Tuning a nanobody against a Streptococcus canis protein

The target is a DUF6287 domain-containing protein from Streptococcus canis. The site spans several strands and their neighboring loops, and the binder is a nanobody of 112 residues.

Target sequence: MDLESIKQGNFSSISGTWRRARDGSTLVFDNQGLTDQSLELSISIVDGNVIGSLKQNDSMTGGSIVVFLPAGVSHPYATNEAPDKSDQTKERIWSGNGIAYDDSDFYYKVGN

Starting nanobody: EVQLVESGGGLVQAGGSLRLSCVASGITISGAIMAWYRQPPGNERDWVATILEETTNYADSVKGRFTVSRDNAKNTLYLQMNSLEPEDTATYYCWDFGRKIWGQGTLVTVSS

Predicted structure:
């Protein structure tokens, strides 16, 4: 996972399918971003972190915050009260709107 | 000294409106990820809304009724609450994700 490339709009380092256990949903990336054209992903730099905003293209409301997490990197917004419970030995993508960081809230890369 | 201070809570009839304010001091909220949470009596804090730059996200229970916004010149986060229901009764807190700080809370009571 190459955060500098993602910051510049190059998603090659995360290309493939990512799955979240909570609901079985997937994110599929190619080198240009999400392949699902019903979704819109915007990238920002917040507090030195690469942060995404993910929403449906035909919706002006709703969506989620997205965080791209290299292996060995804890969720930047985790606290002692709401710790990062994911498998931090792996690359993960977190998507959510709350302060709960349970393993089931994280996308893990599956197949390619 | 770094503080977030909520205000604007009170007693309101169902169907009514309130605007909550969260004034930040000792920090700037421009460019920060900010959120509103609420804690109903005897329950845990629930996520209400998040703002990242111009992008806003809402819990399903408040979508279409609540609007989060910020005034960077006043260093203030707002929550406009319309069409209030008794289920909206809670102490409302603002949260700064990067600084990992809560405000003191402001109580909203919605009577039927």
């Amino acid at each position: 996972m190459d955060l500098e490339s993602i910051k510049q709009g190059n998603f090659s380092s995360i290309s493939g399918t990512w799955r979240r256990a909570r609901d079985g949903s997937t994110l599929v990336f190619d080198n240009q971003g999400l392949t699902d054209q019903s979704l819109e992903l915007s990238i920002s730099i917040v507090d030195g972190n690469v942060i995404g905003s993910l929403k449906q293209n035909d919706s002006m409301t709703g969506g989620s915050i997205v965080v791209f997490l290299p292996a060995g990197v804890s969720h930047p917004y985790a606290t002692n009260e709401a710790p990062d419970k994911s498998d931090q030995t792996k690359e993960r993508i977190w998507s959510g709107n709350g302060i709960a960081y349970d393993d089931s809230d994280f996308y893990y890369k599956v197949g390619n | 000294e770094v503080q977030l201070v909520e205000s604007g809570g009170g007693l309101v009839q169902a169907g009514g409106s309130l605007r909550l304010s969260c004034v930040a001091s000792g920090i700037t909220i421009s460019g920060a990820i900010m959120a509103w949470y609420r804690q109903p009596p005897g329950n845990e804090r629930d996520w209400v809304a998040t703002i990242l730059e111009e992008t806003t996200n809402y819990a399903d229970s408040v979508k279409g009724r609540f609007t989060v916004s910020r005034d960077n010149a006043k260093n203030t986060l707002y929550l406009q609450m319309n069409s209030l229901e008794p289920e909206d009764t809670a102490t409302y807190y603002c949260w700064d994700f990067g600084r990992k700080i809560w405000g003191q809370g402001t109580l909203v009571t919605v009577s039927s």

All structures and binding effects here come from computer modelling, not measurement. Residues are numbered sequentially along each chain, without an antibody numbering scheme. Each mutant alters the nanobody and is compared with the baseline, the best design so far.

Will p.Gly98Ala, in the CDR3 loop, let the binder engage the target more strongly? No, about as strongly, by prediction. Like glycine, alanine only grazes the target's Asp47 and Tyr77. Binder Ile33 picks up target Ile51, but the baseline keeps Gly98.

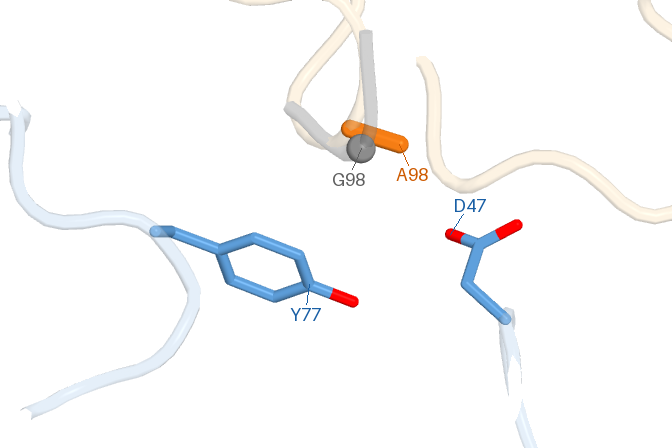
The p.Gly98Ala change, with the old residue gray, the new one orange, and target Asp47 and Tyr77 blue. Only one of the repeated predictions is pictured each time, with dashes for its possible hydrogen bonds; only those that persist from model to model count as bonds in the text.

True or false: does the CDR3 mutant p.Lys100Leu bind less tightly than the baseline? True, it is predicted to bind less tightly. Leucine still rests against target Tyr77 and Thr79, but cannot make lysine's hydrogen bonds to the target backbone at Pro76 and Ala78. Lysine stays.

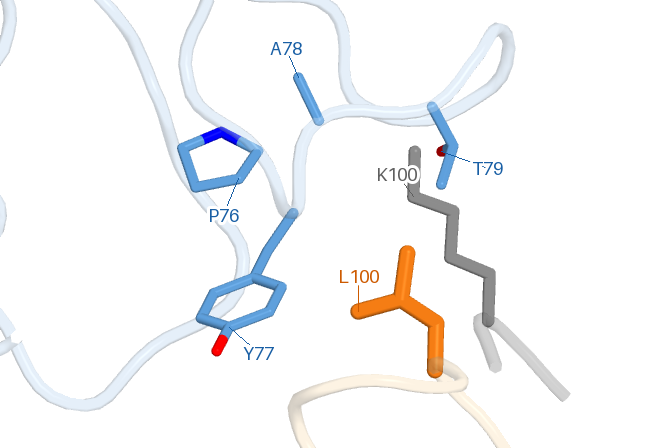
The p.Lys100Leu change beside target Pro76 to Thr79.

What would you expect from p.Thr55Gln in CDR2 together with p.Trp95Tyr in CDR3? Expect stronger binding, probably. Position 55 still touches target Ser53, and position 95 still lays an aromatic ring against target Ile99. The contacts do not explain the gain, and neither change can be credited alone. Both enter the baseline.

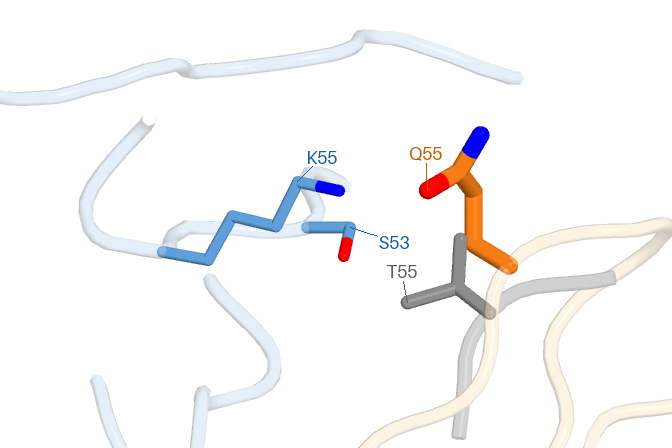
The p.Thr55Gln change near target Ser53 and Lys55.

What happens when the binder carries p.Tyr95Arg? Predicted binding deteriorates. Arginine hydrogen-bonds to the backbone of target Gly98, but target Ile99 loses contact with both position 95 and binder Trp102. Covering that hydrophobic side chain seems worth more than the new bond, and tyrosine stays.

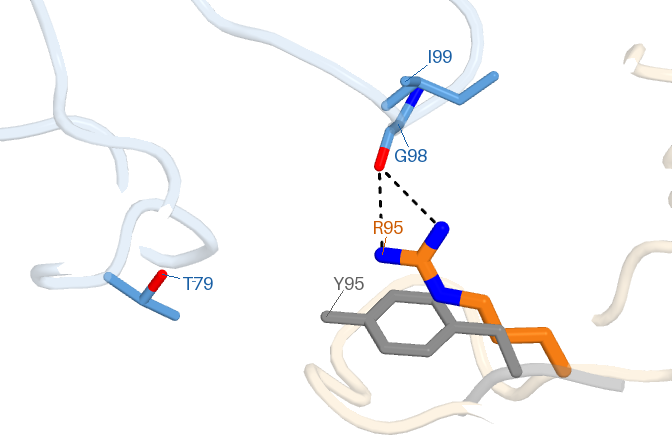
The p.Tyr95Arg change with target Thr79, Gly98 and Ile99.

What is the expected outcome of p.Leu52Gly in CDR2? Binding is predicted to be severely impaired. Leucine leans on target Val46, whereas the glycine mutant cannot be placed reliably on the target. Lost hydrophobic contact or a floppier loop could be responsible.

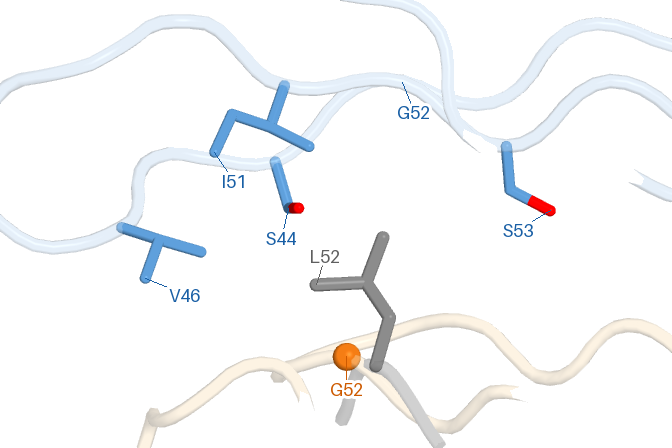
The p.Leu52Gly change near target Ser44, Val46 and Ile51.

If the baseline acquired p.Ile33Gly in CDR1, which way would binding move? Sharply downward, the prediction says. Isoleucine nestles among target Val46, Ile65 and Tyr77, and without it no convincing bound arrangement emerges. It probably anchors this hydrophobic patch. Neither glycine change is kept.

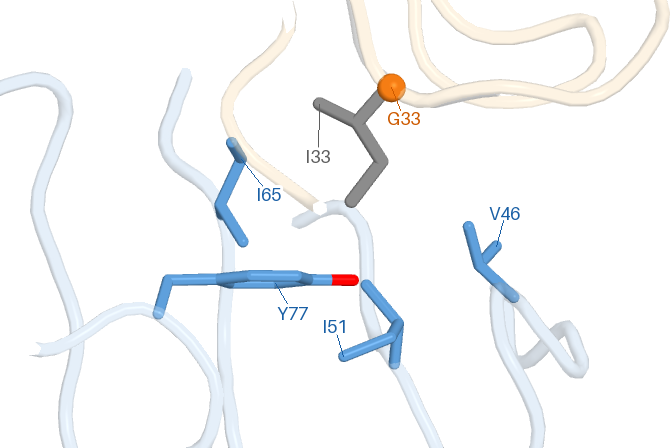
The p.Ile33Gly mutant laid onto the earlier design's pose, with target Val46, Ile51, Ile65 and Tyr77.

Will p.Asn57Lys in CDR2 strengthen the binder's hold? No, modelled binding is about the same. Asparagine touches target Gly63, while lysine hydrogen-bonds to target Ser53 and lies along Ser64 and Ile65. Hydrogen bonds also appear elsewhere, yet the added contacts bring no clear benefit, and the baseline stands.

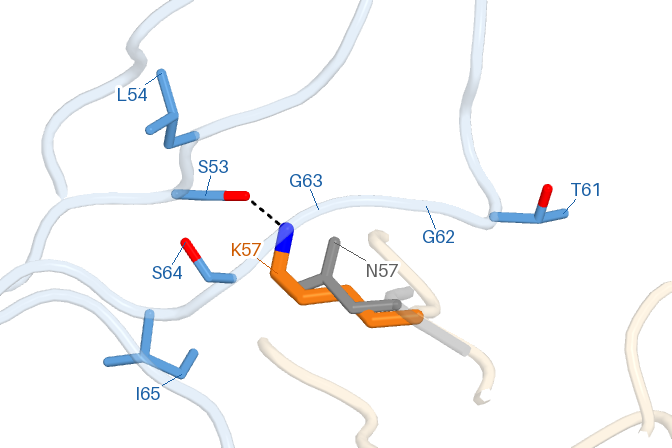
The p.Asn57Lys change with target Ser53, Gly63, Ser64 and Ile65.

True or false: does combining p.Tyr95Leu with p.Lys100Leu loosen binding? True, as computed. Binder Leu95 hardly reaches target Ile99, and binder Trp102 loses it. Leu100 now touches that isoleucine but lacks lysine's bonds to the target backbone. Since p.Lys100Leu is unfavorable alone, the share due to position 95 is unclear. The pair is dropped.

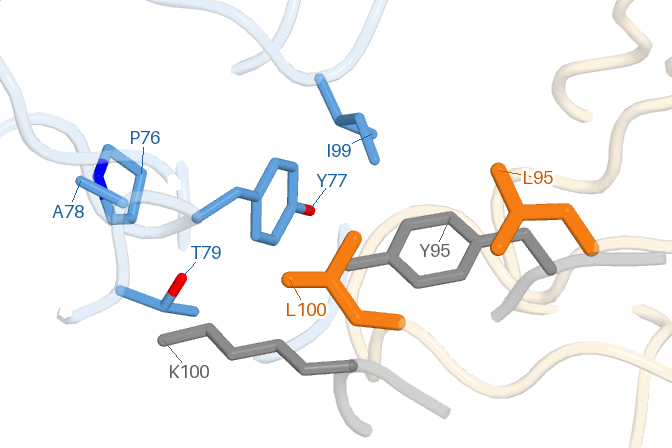
The p.Lys100Leu and p.Tyr95Leu changes with target Pro76 to Thr79 and Ile99.

What would you expect from p.Phe97Val in CDR3? Expect much weaker binding. Phenylalanine spans target Tyr77 and Ile99, and with valine the modelling finds no dependable complex. The short, branched side chain is probably unable to bridge them, so the ring stays.

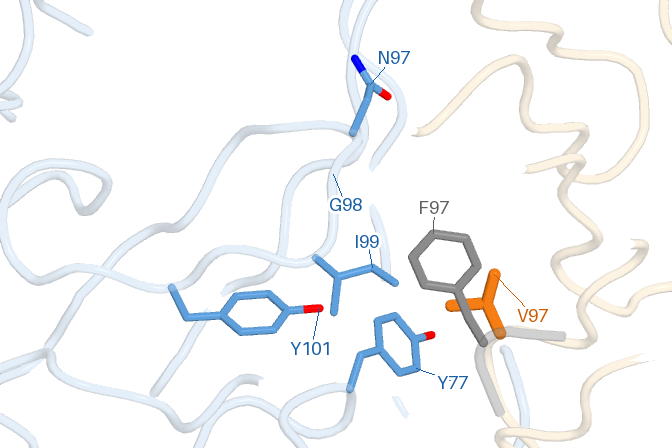
The p.Phe97Val change near target Tyr77, Ile99 and Tyr101.

What happens with p.Asn57Asp and p.Phe97Leu together? Computed binding deteriorates badly. Aspartate keeps target Gly63 and adds a hydrogen bond to target Asn97. Leucine keeps target Tyr77 but loses Ile99, as do binder Tyr95 and Trp102. Uncovering Ile99 is a plausible cause, although the changes are not separated here. Neither is kept.

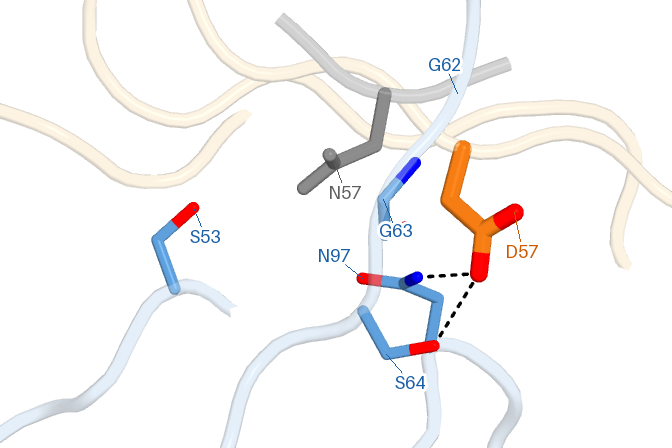
The p.Asn57Asp change beside target Gly63 and Asn97.

How should p.Asn57Tyr plus p.Phe97Lys compare with the baseline? Binding is predicted to be impaired. Tyrosine hydrogen-bonds to target Ser53 and touches Lys55, Gly63 and Ser64. Lysine trades phenylalanine's hydrophobic contacts for a bond to the backbone of target Gly98. That loss may be the cause, but this discarded pair cannot tell us what either change does alone.

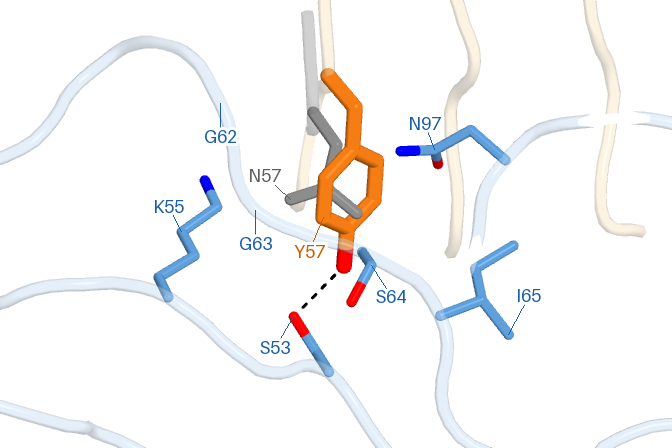
The p.Asn57Tyr change with target Ser53, Lys55, Gly63 and Ser64.

Which way would p.Lys100Met move binding? Downward, according to the prediction. Methionine resembles lysine in shape and preserves the contacts with target Tyr77 and Thr79. Its side chain has no amino group to bond to the target backbone, which suggests that lysine's tip matters. The baseline is unchanged.

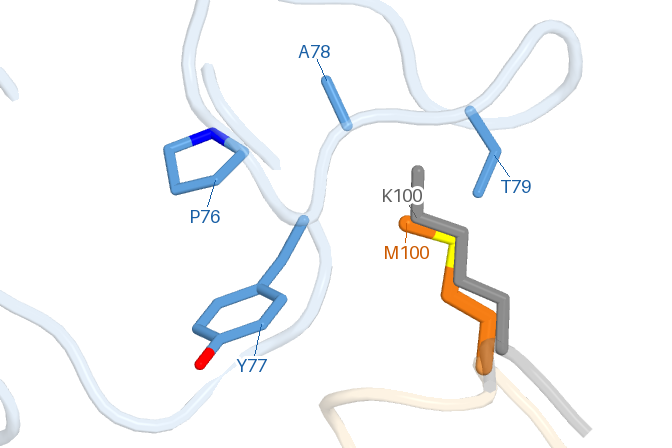
The p.Lys100Met change beside target Pro76 to Thr79.

Will p.Lys100His let the binder engage more strongly? No, less strongly, as modelled. Histidine touches target Tyr77 and Thr79 but makes neither backbone bond, perhaps for lack of reach. Binder Phe97 also loses target Tyr77, and new CDR2 contacts with target Ser42 and Ser44 apparently fail to compensate. Lysine remains.

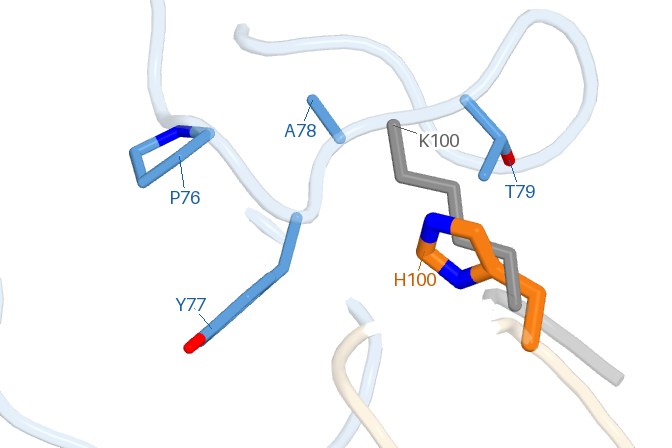
The p.Lys100His change beside target Pro76 to Thr79.

True or false: does p.Asn57Phe loosen binding? False; the mutant is predicted to bind more tightly and becomes the baseline. Where asparagine meets only target Gly63, the ring also covers Ser53, Lys55, Ser64 and Ile65. The backbone of binder Thr56 gains a hydrogen bond to target Lys55. A broad, flat side chain seems to suit this surface.

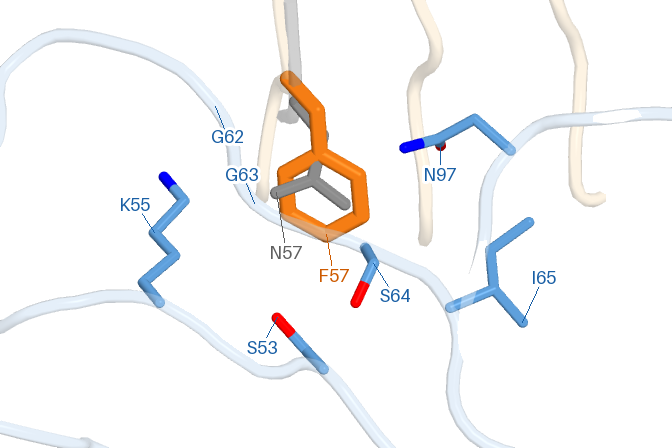
The p.Asn57Phe change with target Ser53, Lys55 and Gly62 to Ile65.

What would you expect from p.Leu52His? Expect weaker binding, likely. Leucine, which stays, now rests on target Ile65. Histidine keeps that contact, adds target Val46 and Ile51, and hydrogen-bonds to Ser44 and Ser53. These contacts do not explain the decline, though burying a polar ring may be costly.

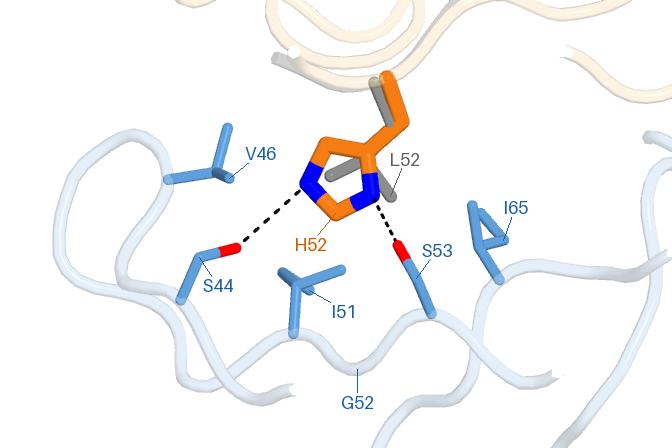
The p.Leu52His change among target Ser44, Val46, Ile51, Ser53 and Ile65.

What happens when the binder carries p.Lys100Arg? Predicted binding deteriorates. Arginine keeps the positive charge, the contacts with target Tyr77 and Thr79, and the bond to the backbone of Ala78, but not the one to Pro76. Binder Tyr37 also loses target Ile99. The geometry of the tip seems to matter beyond its charge, and lysine stays.

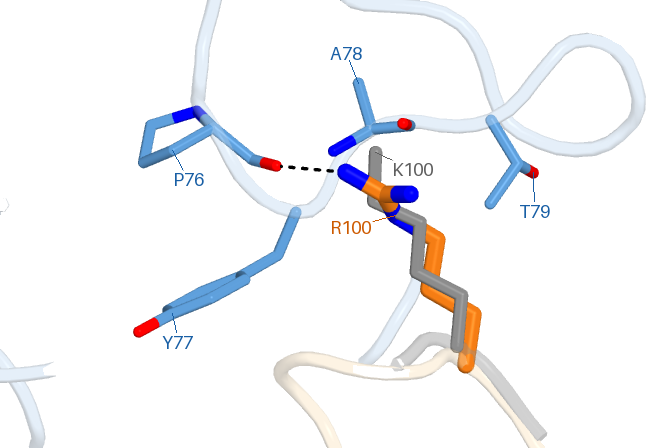
The p.Lys100Arg change beside target Pro76 to Thr79.

How should p.Glu53Leu, in CDR2, compare with the baseline? Binding is predicted to improve, and the change is carried forward. Glutamate sits against target Ser44, whereas leucine meets target Val46. Replacing a charge with a nonpolar side chain plausibly extends the hydrophobic patch around binder Ile33.

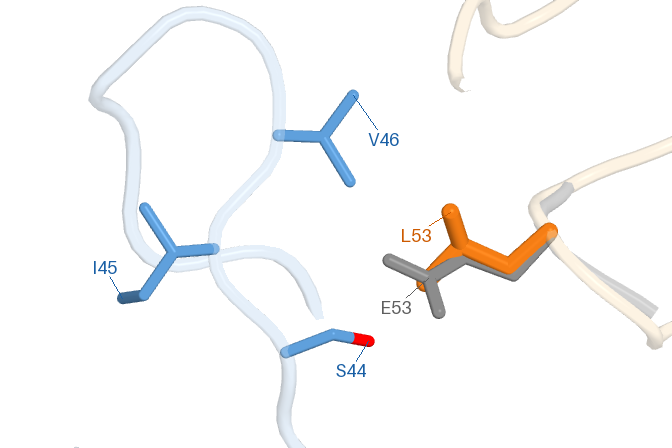
The p.Glu53Leu change beside target Ser44, Ile45 and Val46.

If the baseline acquired p.Leu52Phe and p.Thr56Val, both in CDR2, which way would binding move? Downward, as computed. Phenylalanine gives up target Ile65 for Val46, Ile51, Gly52 and Ser53. Valine only brushes target Met60 and Gly62, and the backbone bond to target Lys55 disappears. Binder Leu53 also loses target Val46, and binder Phe57 loses target Lys55. The larger ring may displace the loop, but either change could be responsible. Both are dropped.

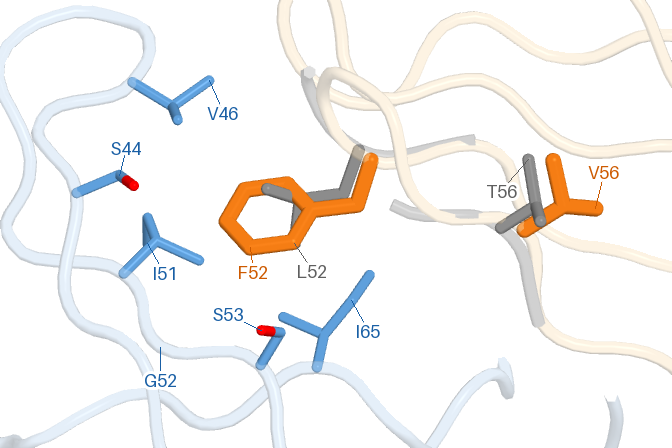
The p.Leu52Phe and p.Thr56Val changes with target Val46, Ile51 to Ser53, and Ile65.

Will p.Lys100Pro let the binder engage the target more strongly? No, far less strongly, by prediction. Proline touches only target Thr79, giving up Tyr77 and both bonds to the target backbone. Binder Leu52 and Phe97 also lose target Ile65, so the rigid residue may distort CDR3 and shift the whole fit. The baseline keeps lysine.

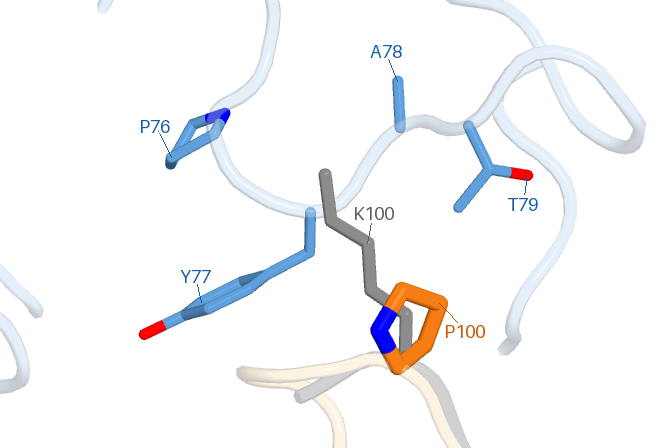
The p.Lys100Pro change beside target Pro76 to Thr79.

The best design overall carries p.Glu53Leu, p.Thr55Gln, p.Asn57Phe and p.Trp95Tyr. It is predicted to bind far better than the starting nanobody, and its interface is modelled with confidence.

Final nanobody: EVQLVESGGGLVQAGGSLRLSCVASGITISGAIMAWYRQPPGNERDWVATILLEQTFYADSVKGRFTVSRDNAKNTLYLQMNSLEPEDTATYYCYDFGRKIWGQGTLVTVSS

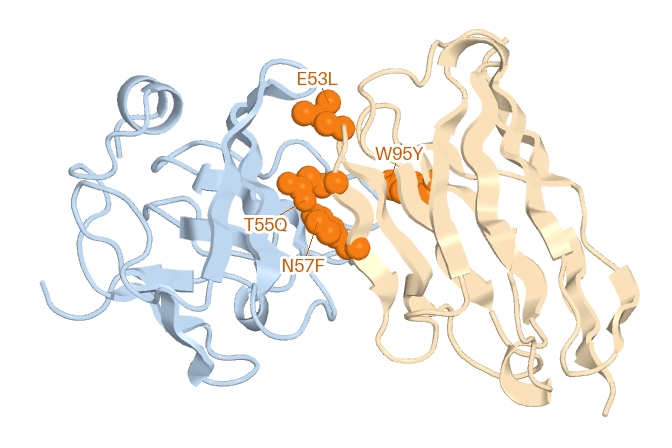
The final complex, with the target pale blue, the binder pale orange, and the side chains that differ from the start as orange spheres.

Against this target, the predictions favor close hydrophobic cover of its Val46, Ile65, Tyr77 and Ile99. On the binder, that means isoleucine at 33, leucines at 52 and 53, and aromatic rings at 95 and 97, supported by framework Tyr37 and Trp102. They also favor phenylalanine at 57, spread across the surface around target Gly63, and lysine at 100, the only residue tried there that bonds to the target backbone at both Pro76 and Ala78.

They argue against glycine at binder positions 33 or 52, valine at 97, arginine at 95, and every replacement tried for Lys100, proline above all. Extra hydrogen bonds are no guarantee of a predicted gain, and the mutants that add them while uncovering target Ile99 all fare worse.